# Mutational analysis of a nanobody designed against a HicB family antitoxin

The target was a type II toxin-antitoxin system HicB family antitoxin from Hymenobacter.

Target sequence: MELTVIIQQGEDGWITGQIEQIPAVISQGRTIEELKFMLRDALALYLETQQEMTAKAYQGQAYSRESFGQLNAA

Starting nanobody, numbered sequentially along the chain: QVQLQESGGGLVQAGGSLRLSCAASEHTDGIYIMGWFRQAPGKEREFVAAIFVYVDRTYYADSVKGRFTISRDNAKRTQYLQMSSLKPEDTAVYYCAASEYVTTYLSESHVNYWGQGTQVTVSS

Folding the sequences together gives this model.
Amino acid sequence: MELTVIIQQGEDGWITGQIEQIPAVISQGRTIEELKFMLRDALALYLETQQEMTAKAYQGQAYSRESFGQLNAA
Amino acid sequence: QVQLQESGGGLVQAGGSLRLSCAASEHTDGIYIMGWFRQAPGKEREFVAAIFVYVDRTYYADSVKGRFTISRDNAKRTQYLQMSSLKPEDTAVYYCAASEYVTTYLSESHVNYWGQGTQVTVSS
């Protein structure tokens, strides 16, 4: 599975981007490469956020963790 | 609909301190970042500080680093801005802000909810 970025020209030479599959994740950059770098950083933070929210939902409950691996989308 | 209410503004001498508070009226699914912006007379509203609701992350504008600290009490749905070593340049209306986006670069255009503002005046 491939993530896609919706890109628009912003103000004062900035390029804005949003991950289409994960719309809460946004950033901006002066170039496409900078934008992608910033988006990868924001995506990592989003995943950390979702992990924390999920862990809190299981507080006080028995559970285990197993590796799921990577999505087979290539 | 989230309502944000600021408090704690006022008049303070240069070098002094103030603590601003911002309470949310209800739990807000999908709010990931809370923060503060400020607007001095005749100027554009500018970012001051942000805190993530669900992870232990904060970030600050360069002009306030080392002087301001943002924190949050999740049980009270309240965030705080502790302002220290205040300068006349910090005089502004301070606005509480909430965002439904996840970013390490919070801009005014990505704020979903604003408070009404609280005046901070720093005299020399």
């Amino acid at each position: 599975m491939e993530l896609t970025v919706i890109i628009q020209q912003g103000e004062d030479g900035w390029i804005t981007g949003q991950i289409e599959q994960i719309p809460a994740v946004i950033s901006q950059g002066r170039t496409i490469e900078e934008l992608k770098f910033m988006l990868r950083d924001a995506l990592a933070l989003y995943l950390e956020t979702q992990q924390e929210m999920t862990a809190k939902a299981y507080q006080g409950q028995a559970y285990s963790r197993e590796s799921f691996g990577q999505l087979n989308a290539a | 609909q989230v309502q944000l209410q600021e408090s704690g503004g006022g008049l303070v001498q240069a070098g002094g301190s103030l603590r601003l508070s911002c309470a949310a009226s209800e739990h807000t699914d999908g709010i990931y970042i809370m923060g503060w912006f400020r607007q001095a007379p005749g100027k554009e509203r500018e970012f001051v500080a942000a805190i993530f609701v669900y992870v232990d992350r904060t970030y600050y504008a360069d002009s306030v680093k080392g002087r301001f600290t943002i924190s949050r009490d999740n049980a009270k749905r309240t965030q705080y801005l502790q302002m220290s070593s205040l300068k006349p340049e910090d005089t502004a209306v301070y606005y509480c802000a909430a965002s439904e986006y996840v970013t390490t670069y919070l801009s005014e255009s990505h704020v979903n909810y604003w408070g009404q503002g609280t005046q901070v005046t720093v005299s020399s």

All structures and binding outcomes described here were computed rather than measured.

## 1. Tyr32Asp + Tyr54Arg + Tyr101Phe

Far weaker binding was computed for Tyr32Asp + Tyr54Arg + Tyr101Phe than for the starting design, the initial parent. In that parent, Tyr32 of CDR1 lay against target Thr49 and hydrogen-bonded to Gln50, Tyr54 of CDR2 covered target Thr49 and Met53, and Tyr101 of CDR3 met target Ala24 and Ile26. The variant could not be placed reliably. New charges facing uncharged helix residues may have been costly, but the mutations were not separated.

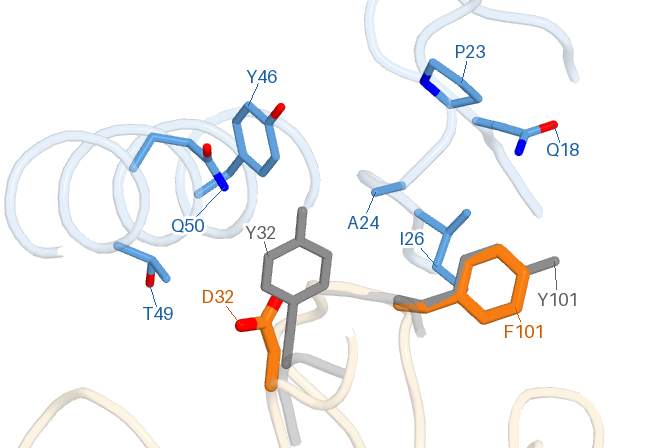
Tyr101Phe and Tyr32Asp, with old side chains in gray, new ones in orange, and target residues including Ala24, Ile26, Thr49 and Gln50 in blue. Dashes in these pictures mark polar contacts in a single prediction; only those that persist from model to model count as bonds in the text.

## 2. Tyr54Gly + Val55Arg

Predictions placed Tyr54Gly + Val55Arg below the parent. Glycine removed the ring that covered target Thr49 and Met53, while arginine replaced a valine resting on target Glu48. Although arginine can pair with glutamate, no dependable model emerged to show such a pairing.

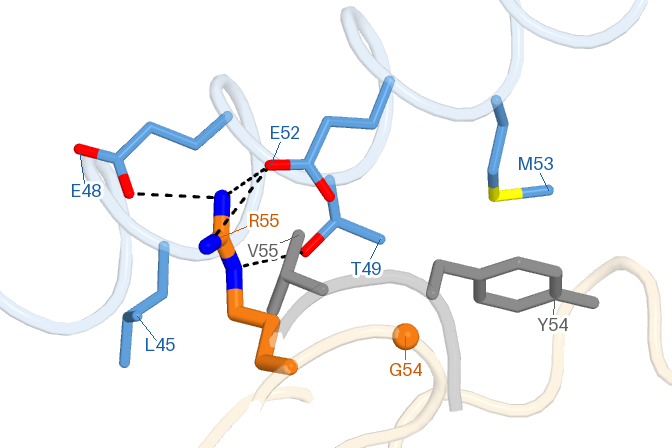
Val55Arg and Tyr54Gly near target Glu48, Thr49, Glu52 and Met53.

## 3. Tyr101Thr

With Tyr101Thr, predicted binding deteriorated sharply. The tyrosine had lain across target Ala24 and Ile26, where a loop enters a strand, and the variant had no well-defined binding mode. Threonine was probably too short to replace the ring on this nonpolar patch.

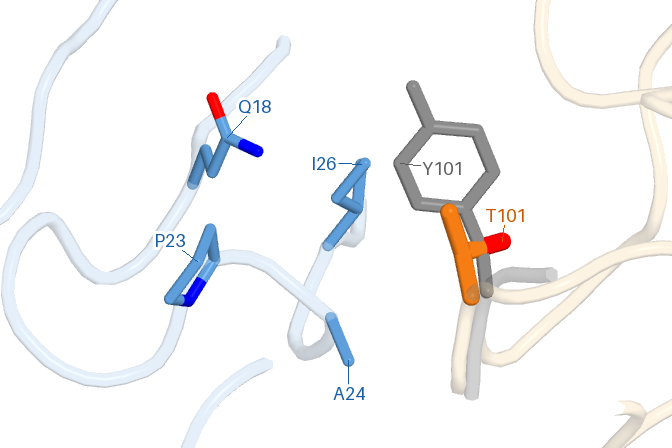
Tyr101Thr beside target Gln18, Pro23, Ala24 and Ile26.

## 4. Val55Ile

The expected effect of Val55Ile was stronger binding, and this variant became the parent. Isoleucine kept the CDR2 contact with target Glu48 and also reached Thr49. Its extra methylene group plausibly filled space against the helix without introducing a polar group.

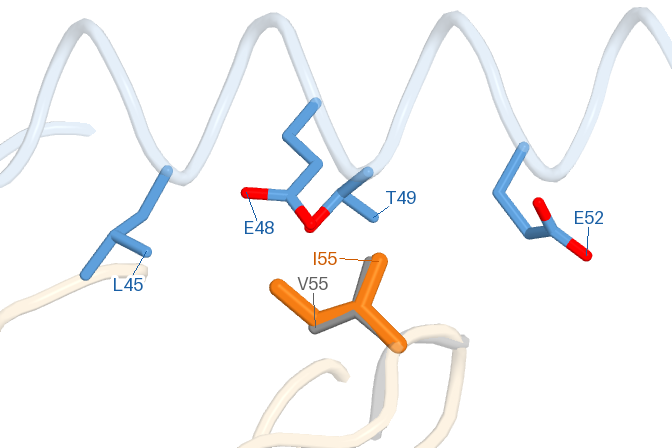
Val55Ile beside target Leu45, Glu48, Thr49 and Glu52.

## 5. Phe52Gln + Ser107Gln

Carrying Phe52Gln + Ser107Gln, the binder was predicted to attach much less firmly. Phe52 of CDR2 had rested on target Leu45, whereas Ser107 of CDR3 had no persistent contact. Loss of the hydrophobic pairing seemed the likelier cause, although neither mutation was tested alone and the new geometry was uncertain.

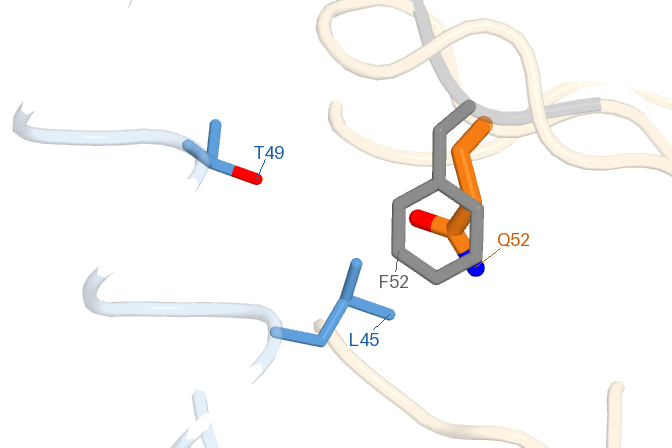
Phe52Gln near target Leu45 and Thr49.

## 6. Tyr54Gly + Ile55Lys + Leu106Phe

Weaker binding was computed for Tyr54Gly + Ile55Lys + Leu106Phe. Binder Lys55 exchanged isoleucine's packing against target Glu48 and Thr49 for contact with Leu45 and salt bridges to Glu48 and Glu52. Binder Arg57 left target Leu45 to pair with Asp41. Gly54 lost target Thr49 and Met53, and binder position 106 remained unengaged. The exposed ion pairs may not have repaid the lost helix packing.

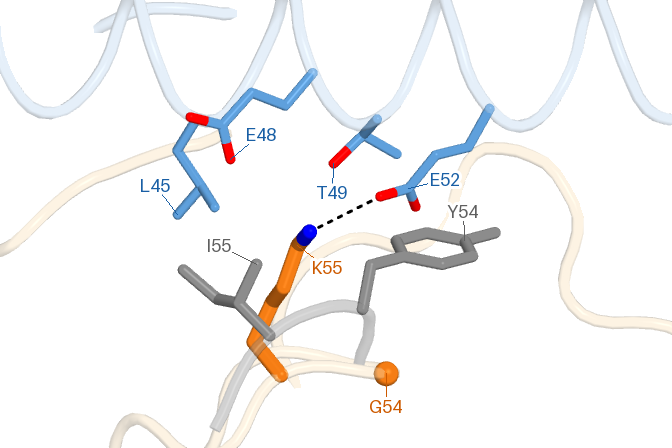
Ile55Lys and Tyr54Gly near target Leu45, Glu48 and Glu52, with the parent superposed on the new pose.

## 7. Phe52Tyr + Ile55Arg + Tyr105Ile

Modelling placed Phe52Tyr + Ile55Arg + Tyr105Ile far below the parent. The mutations altered the partners of target Leu45, of Glu48 and Thr49, and of Gln28, respectively, affecting helix and strand contacts together. Without a trustworthy model of the complex, the cause remained unresolved.

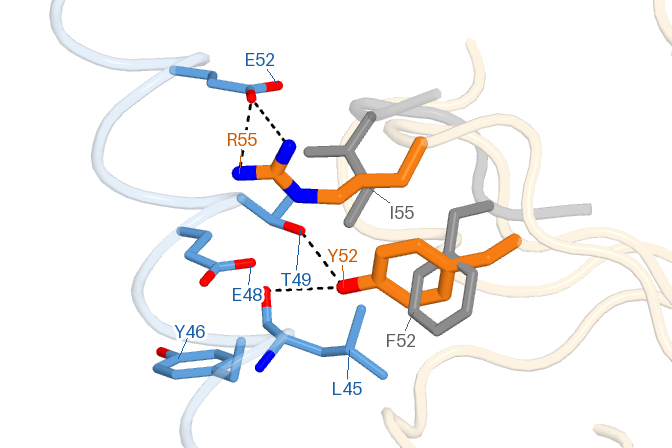
Ile55Arg and Phe52Tyr near target Leu45, Glu48 and Thr49.

## 8. Ile55Glu

With Ile55Glu, predicted binding deteriorated greatly. Isoleucine had fitted against target Glu48 and Thr49, and no reliable arrangement was found for its replacement. A carboxylate here would probably be repelled by target Glu48 and nearby Glu52, besides offering less nonpolar surface.

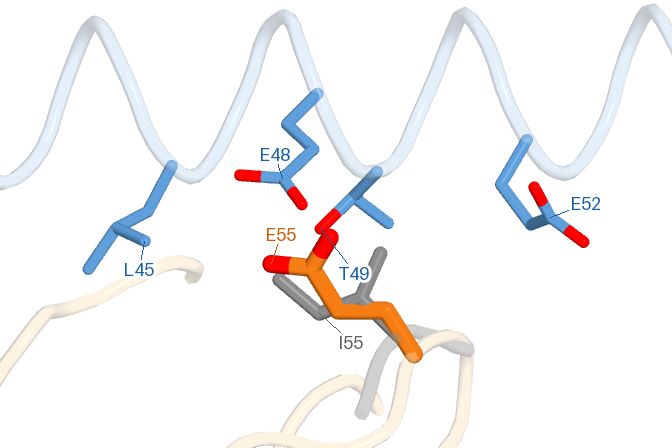
Ile55Glu superposed on the parent's pose, near target Glu48, Thr49 and Glu52.

## 9. Phe52Tyr + Glu100Arg + Thr104Phe

The expected effect of Phe52Tyr + Glu100Arg + Thr104Phe was weaker binding. Binder Tyr52 retained target Leu45, and Arg100, like the glutamate, only grazed target Ala24. Phe104 settled against target Asp41, Ala42 and Leu45, on a helix that threonine had merely brushed. Binder Ile55 gained target Leu45, while Tyr105 lost target Gln28. These contacts did not readily explain the decline.

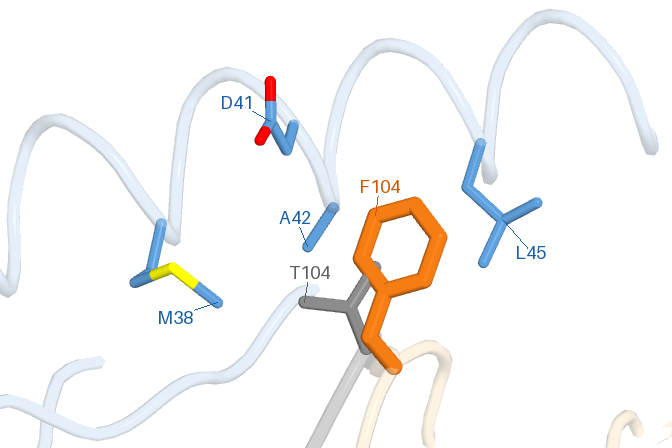
Thr104Phe beside target Met38, Asp41, Ala42 and Leu45.

## 10. Tyr54Thr + Thr103Val

Carrying Tyr54Thr + Thr103Val, the binder was predicted to attach far less firmly. Thr54 kept target Met53 but exchanged Thr49 for Glu52. In CDR3, Val103 still touched target Ile26 but lacked the hydroxyl that had bonded to its backbone. Leaving that backbone group unpaired may have outweighed new packing by binder Tyr32 and Thr104, although Thr54 could also have contributed.

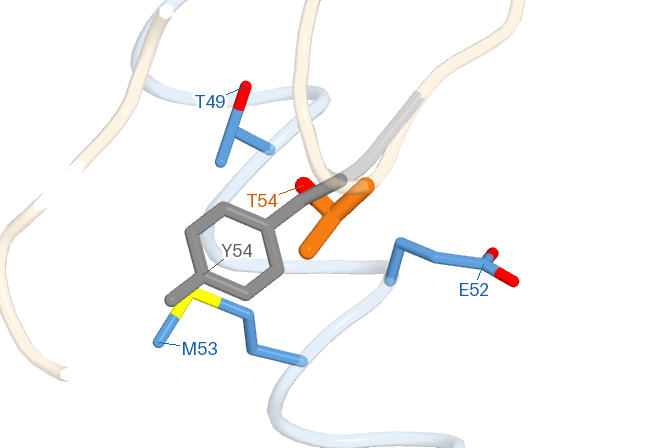
Tyr54Thr beside target Thr49, Glu52 and Met53.

## 11. Ile55Asn + Thr103Ala

Much weaker binding was computed for Ile55Asn + Thr103Ala. Asparagine put a polar amide where isoleucine had met target Glu48 and Thr49, and alanine removed the hydroxyl that bonded to the backbone of target Ile26. Either could have mattered, but the complex was too uncertain to inspect.

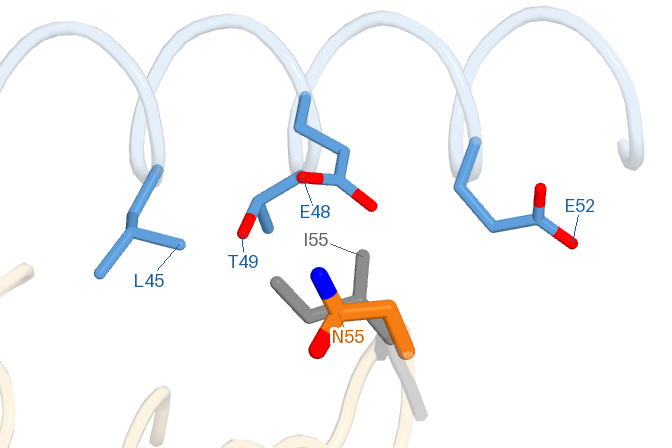
Ile55Asn superposed on the parent's pose, near target Leu45, Glu48 and Thr49.

## 12. Phe52Thr + Tyr54Gln + Tyr105Leu

Predictions ranked Phe52Thr + Tyr54Gln + Tyr105Leu below the parent. Binder Thr52 still met target Leu45, Gln54 kept target Thr49 and Met53 and added a hydrogen bond to Lys56, and Leu105 reached target Met38 as well as Gln28. However, binder Ile55 lost target Thr49, and Arg57 lost target Leu45. Replacing the aromatic rings may have loosened the fit of CDR2 along the helix.

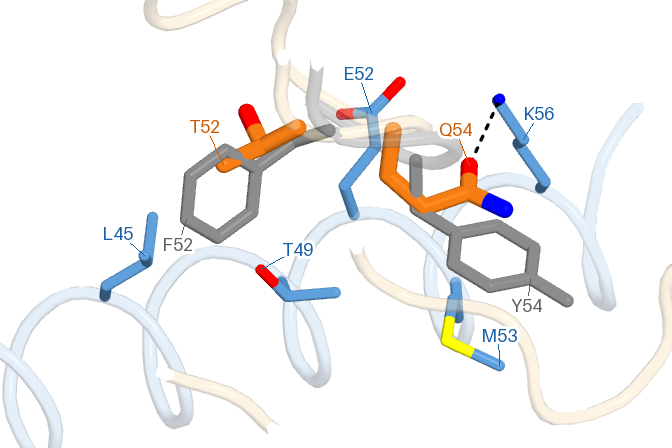
Tyr54Gln and Phe52Thr near target Leu45, Thr49, Met53 and Lys56.

## 13. Ile55Asp + Val102Lys + Ser107Leu

With Ile55Asp + Val102Lys + Ser107Leu, predicted binding fell steeply. In the parent, Val102 formed backbone-to-backbone hydrogen bonds with target Ala24 and Ile26 while nestling against Leu45 and Tyr46; Ser107 had no stable partner. The variant yielded no credible placement. Lysine in that hydrophobic site and aspartate beside target Glu48 were both plausible liabilities.

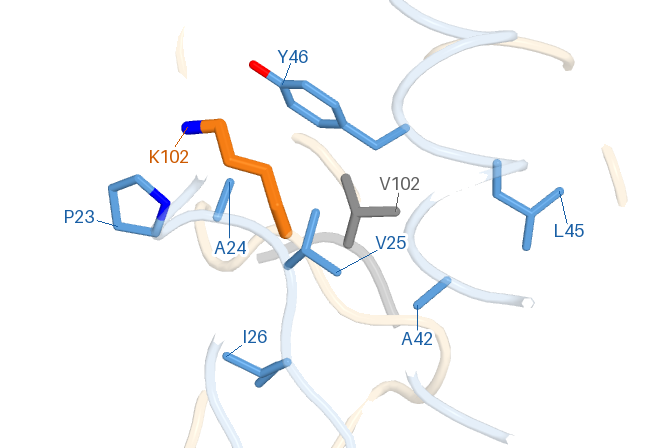
Val102Lys superposed on the parent's pose, near target Ala24, Ile26, Leu45 and Tyr46.

## 14. Tyr54Val + His110Phe

The expected effect of Tyr54Val + His110Phe was stronger binding, and both mutations joined Val55Ile in the parent. Val54 retained target Thr49 and Met53 and added Glu52. In CDR3, histidine had touched only target Ile26, whereas Phe110 spread over Thr16, Ile26, Ser27 and Gln28. Binder Thr104 gained target Asp41, and Tyr105 lost target Gln28. Broader nonpolar coverage of the strands and helix probably helped, but neither mutation was isolated.

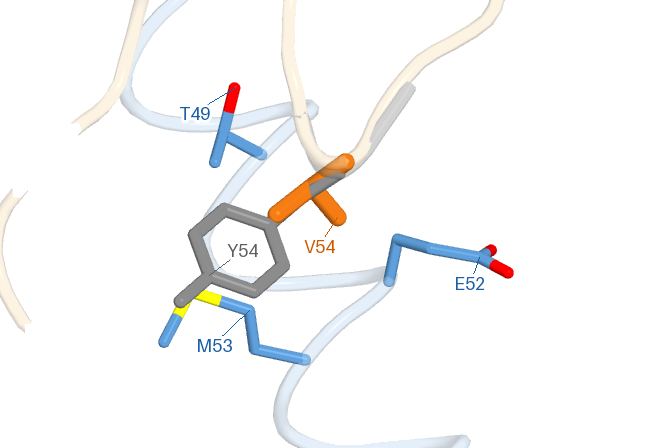
Tyr54Val beside target Thr49, Glu52 and Met53.

## 15. Tyr59Asn + Thr104Val + Asn112His

Carrying Tyr59Asn + Thr104Val + Asn112His, the binder was predicted to attach more firmly, and it became the parent. Thr104 had leaned on target Asp41, whereas the similarly sized Val104 also engaged target Met38 and Ala42. Binder Asn59 gave up a marginal contact with target Leu45, Tyr32 lost one with target Ala24, and position 112 remained without a steady partner. A better hydrophobic fit at 104 was a plausible, though untested, explanation.

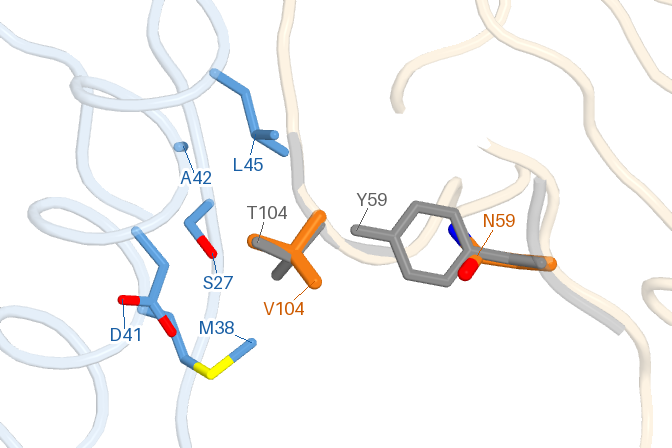
Thr104Val and Tyr59Asn with target Met38, Asp41, Ala42 and Leu45.

## 16. Val54Tyr + Tyr101Ile + Val104Thr

Far weaker binding was computed for Val54Tyr + Tyr101Ile + Val104Thr. The restored Tyr54 lost target Glu52, and the restored Thr104 hydrogen-bonded to target Asp41 and met Met38 and Leu45, but left Ala42. Ile101 kept target Ile26 without reaching Ala24. Packing also lapsed between binder Thr103 and target Ile26, and between Phe110 and target Thr16. As in variant 3, losing the ring at 101 may have been costly, although the reversions confounded this comparison.

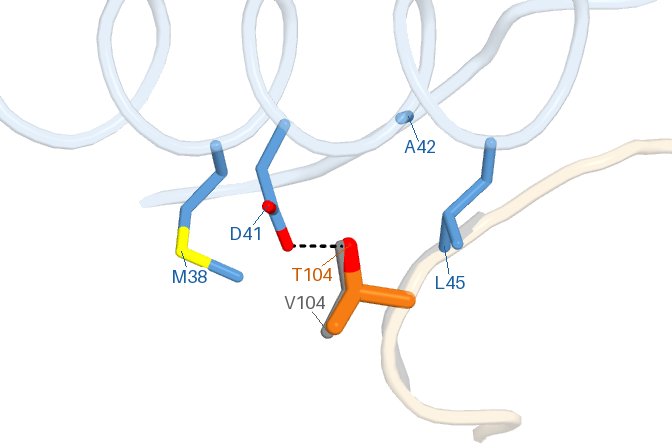
Val104Thr beside target Met38, Asp41, Ala42 and Leu45.

## 17. Val102Ile + Tyr105Phe + Phe110Tyr

Modelling placed Val102Ile + Tyr105Phe + Phe110Tyr below the parent. Ile102 preserved valine's interactions and added target Val25, while Phe105 touched target Met38 as the parent's tyrosine did. Tyr110 hydrogen-bonded to target Gln28 and the Ser27 backbone but no longer packed against Thr16 or Gln28. Binder Val104 lost target Ala42, and Tyr32 gained target Ala24 and Tyr46. The forfeited packing may have been worth more than the new interactions.

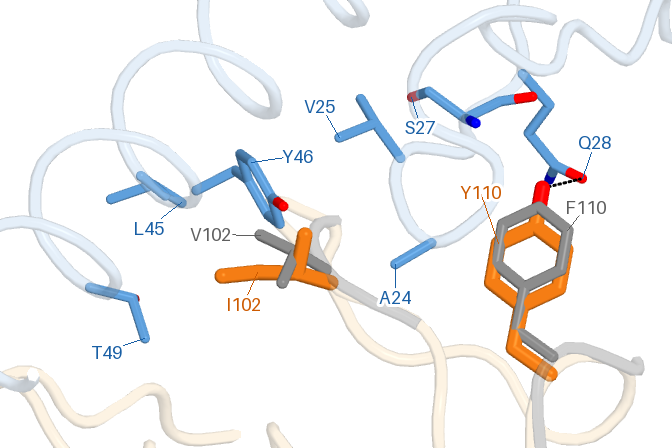
Val102Ile and Phe110Tyr near target Val25, Ser27, Gln28, Leu45 and Tyr46.

## 18. Tyr32Arg + Glu100Arg + Tyr105Gln

The expected effect of Tyr32Arg + Glu100Arg + Tyr105Gln was weaker binding. Binder Arg32 reached target Met53 but abandoned Thr49 and the hydrogen bond to Gln50. Gln105 lost target Met38, and Arg100 only skimmed target Ala24. Although binder Val104 gained target Leu45, this probably did not offset the missing tyrosine contacts.

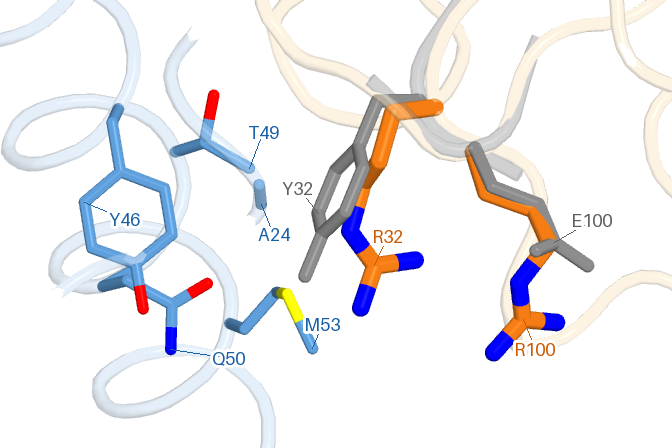
Tyr32Arg and Glu100Arg near target Ala24, Thr49, Gln50 and Met53.

## Final design and interface preferences

Variant 15 was the best design, with predicted binding far stronger than that of the starting nanobody. It carried Tyr54Val + Val55Ile + Tyr59Asn + Thr104Val + His110Phe + Asn112His.

Final sequence: QVQLQESGGGLVQAGGSLRLSCAASEHTDGIYIMGWFRQAPGKEREFVAAIFVVIDRTNYADSVKGRFTISRDNAKRTQYLQMSSLKPEDTAVYYCAASEYVTVYLSESFVHYWGQGTQVTVSS

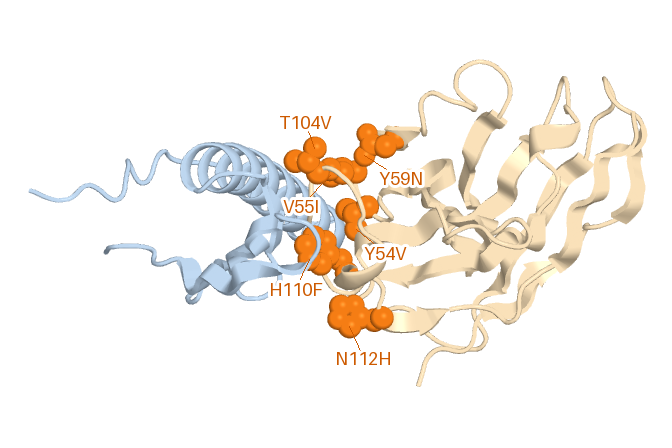
The final complex, with the target in pale blue, the binder in pale orange and side chains differing from the start as orange spheres.

The predictions favored a CDR3 that paired with the target backbone at Ala24 and Ile26 and surrounded those hydrogen bonds with nonpolar packing. On the binder, this meant an aromatic Tyr101, a compact hydrophobic Val102 and the hydroxyl of Thr103. Val104 fitted target Met38, Asp41 and Ala42, Tyr105 also met target Met38, and Phe110 covered the target strands.

Along the target helix, the favored binder kept Tyr32 against target Thr49 and Gln50, and Phe52 and Arg57 against target Leu45. Branched aliphatic residues suited binder positions 54 and 55, despite the neighboring target glutamates. Of the retained mutations, only Val55Ile was assessed alone.

The predictions most directly disfavored glutamate at binder position 55 and threonine at 101. Combined mutations also argued against glycine at 54, charges at 32, 55 or 102, and removal of the ring at 52 or the hydroxyl at 103. Variants that gained salt bridges or hydrogen bonds while surrendering close packing were consistently predicted to bind less well.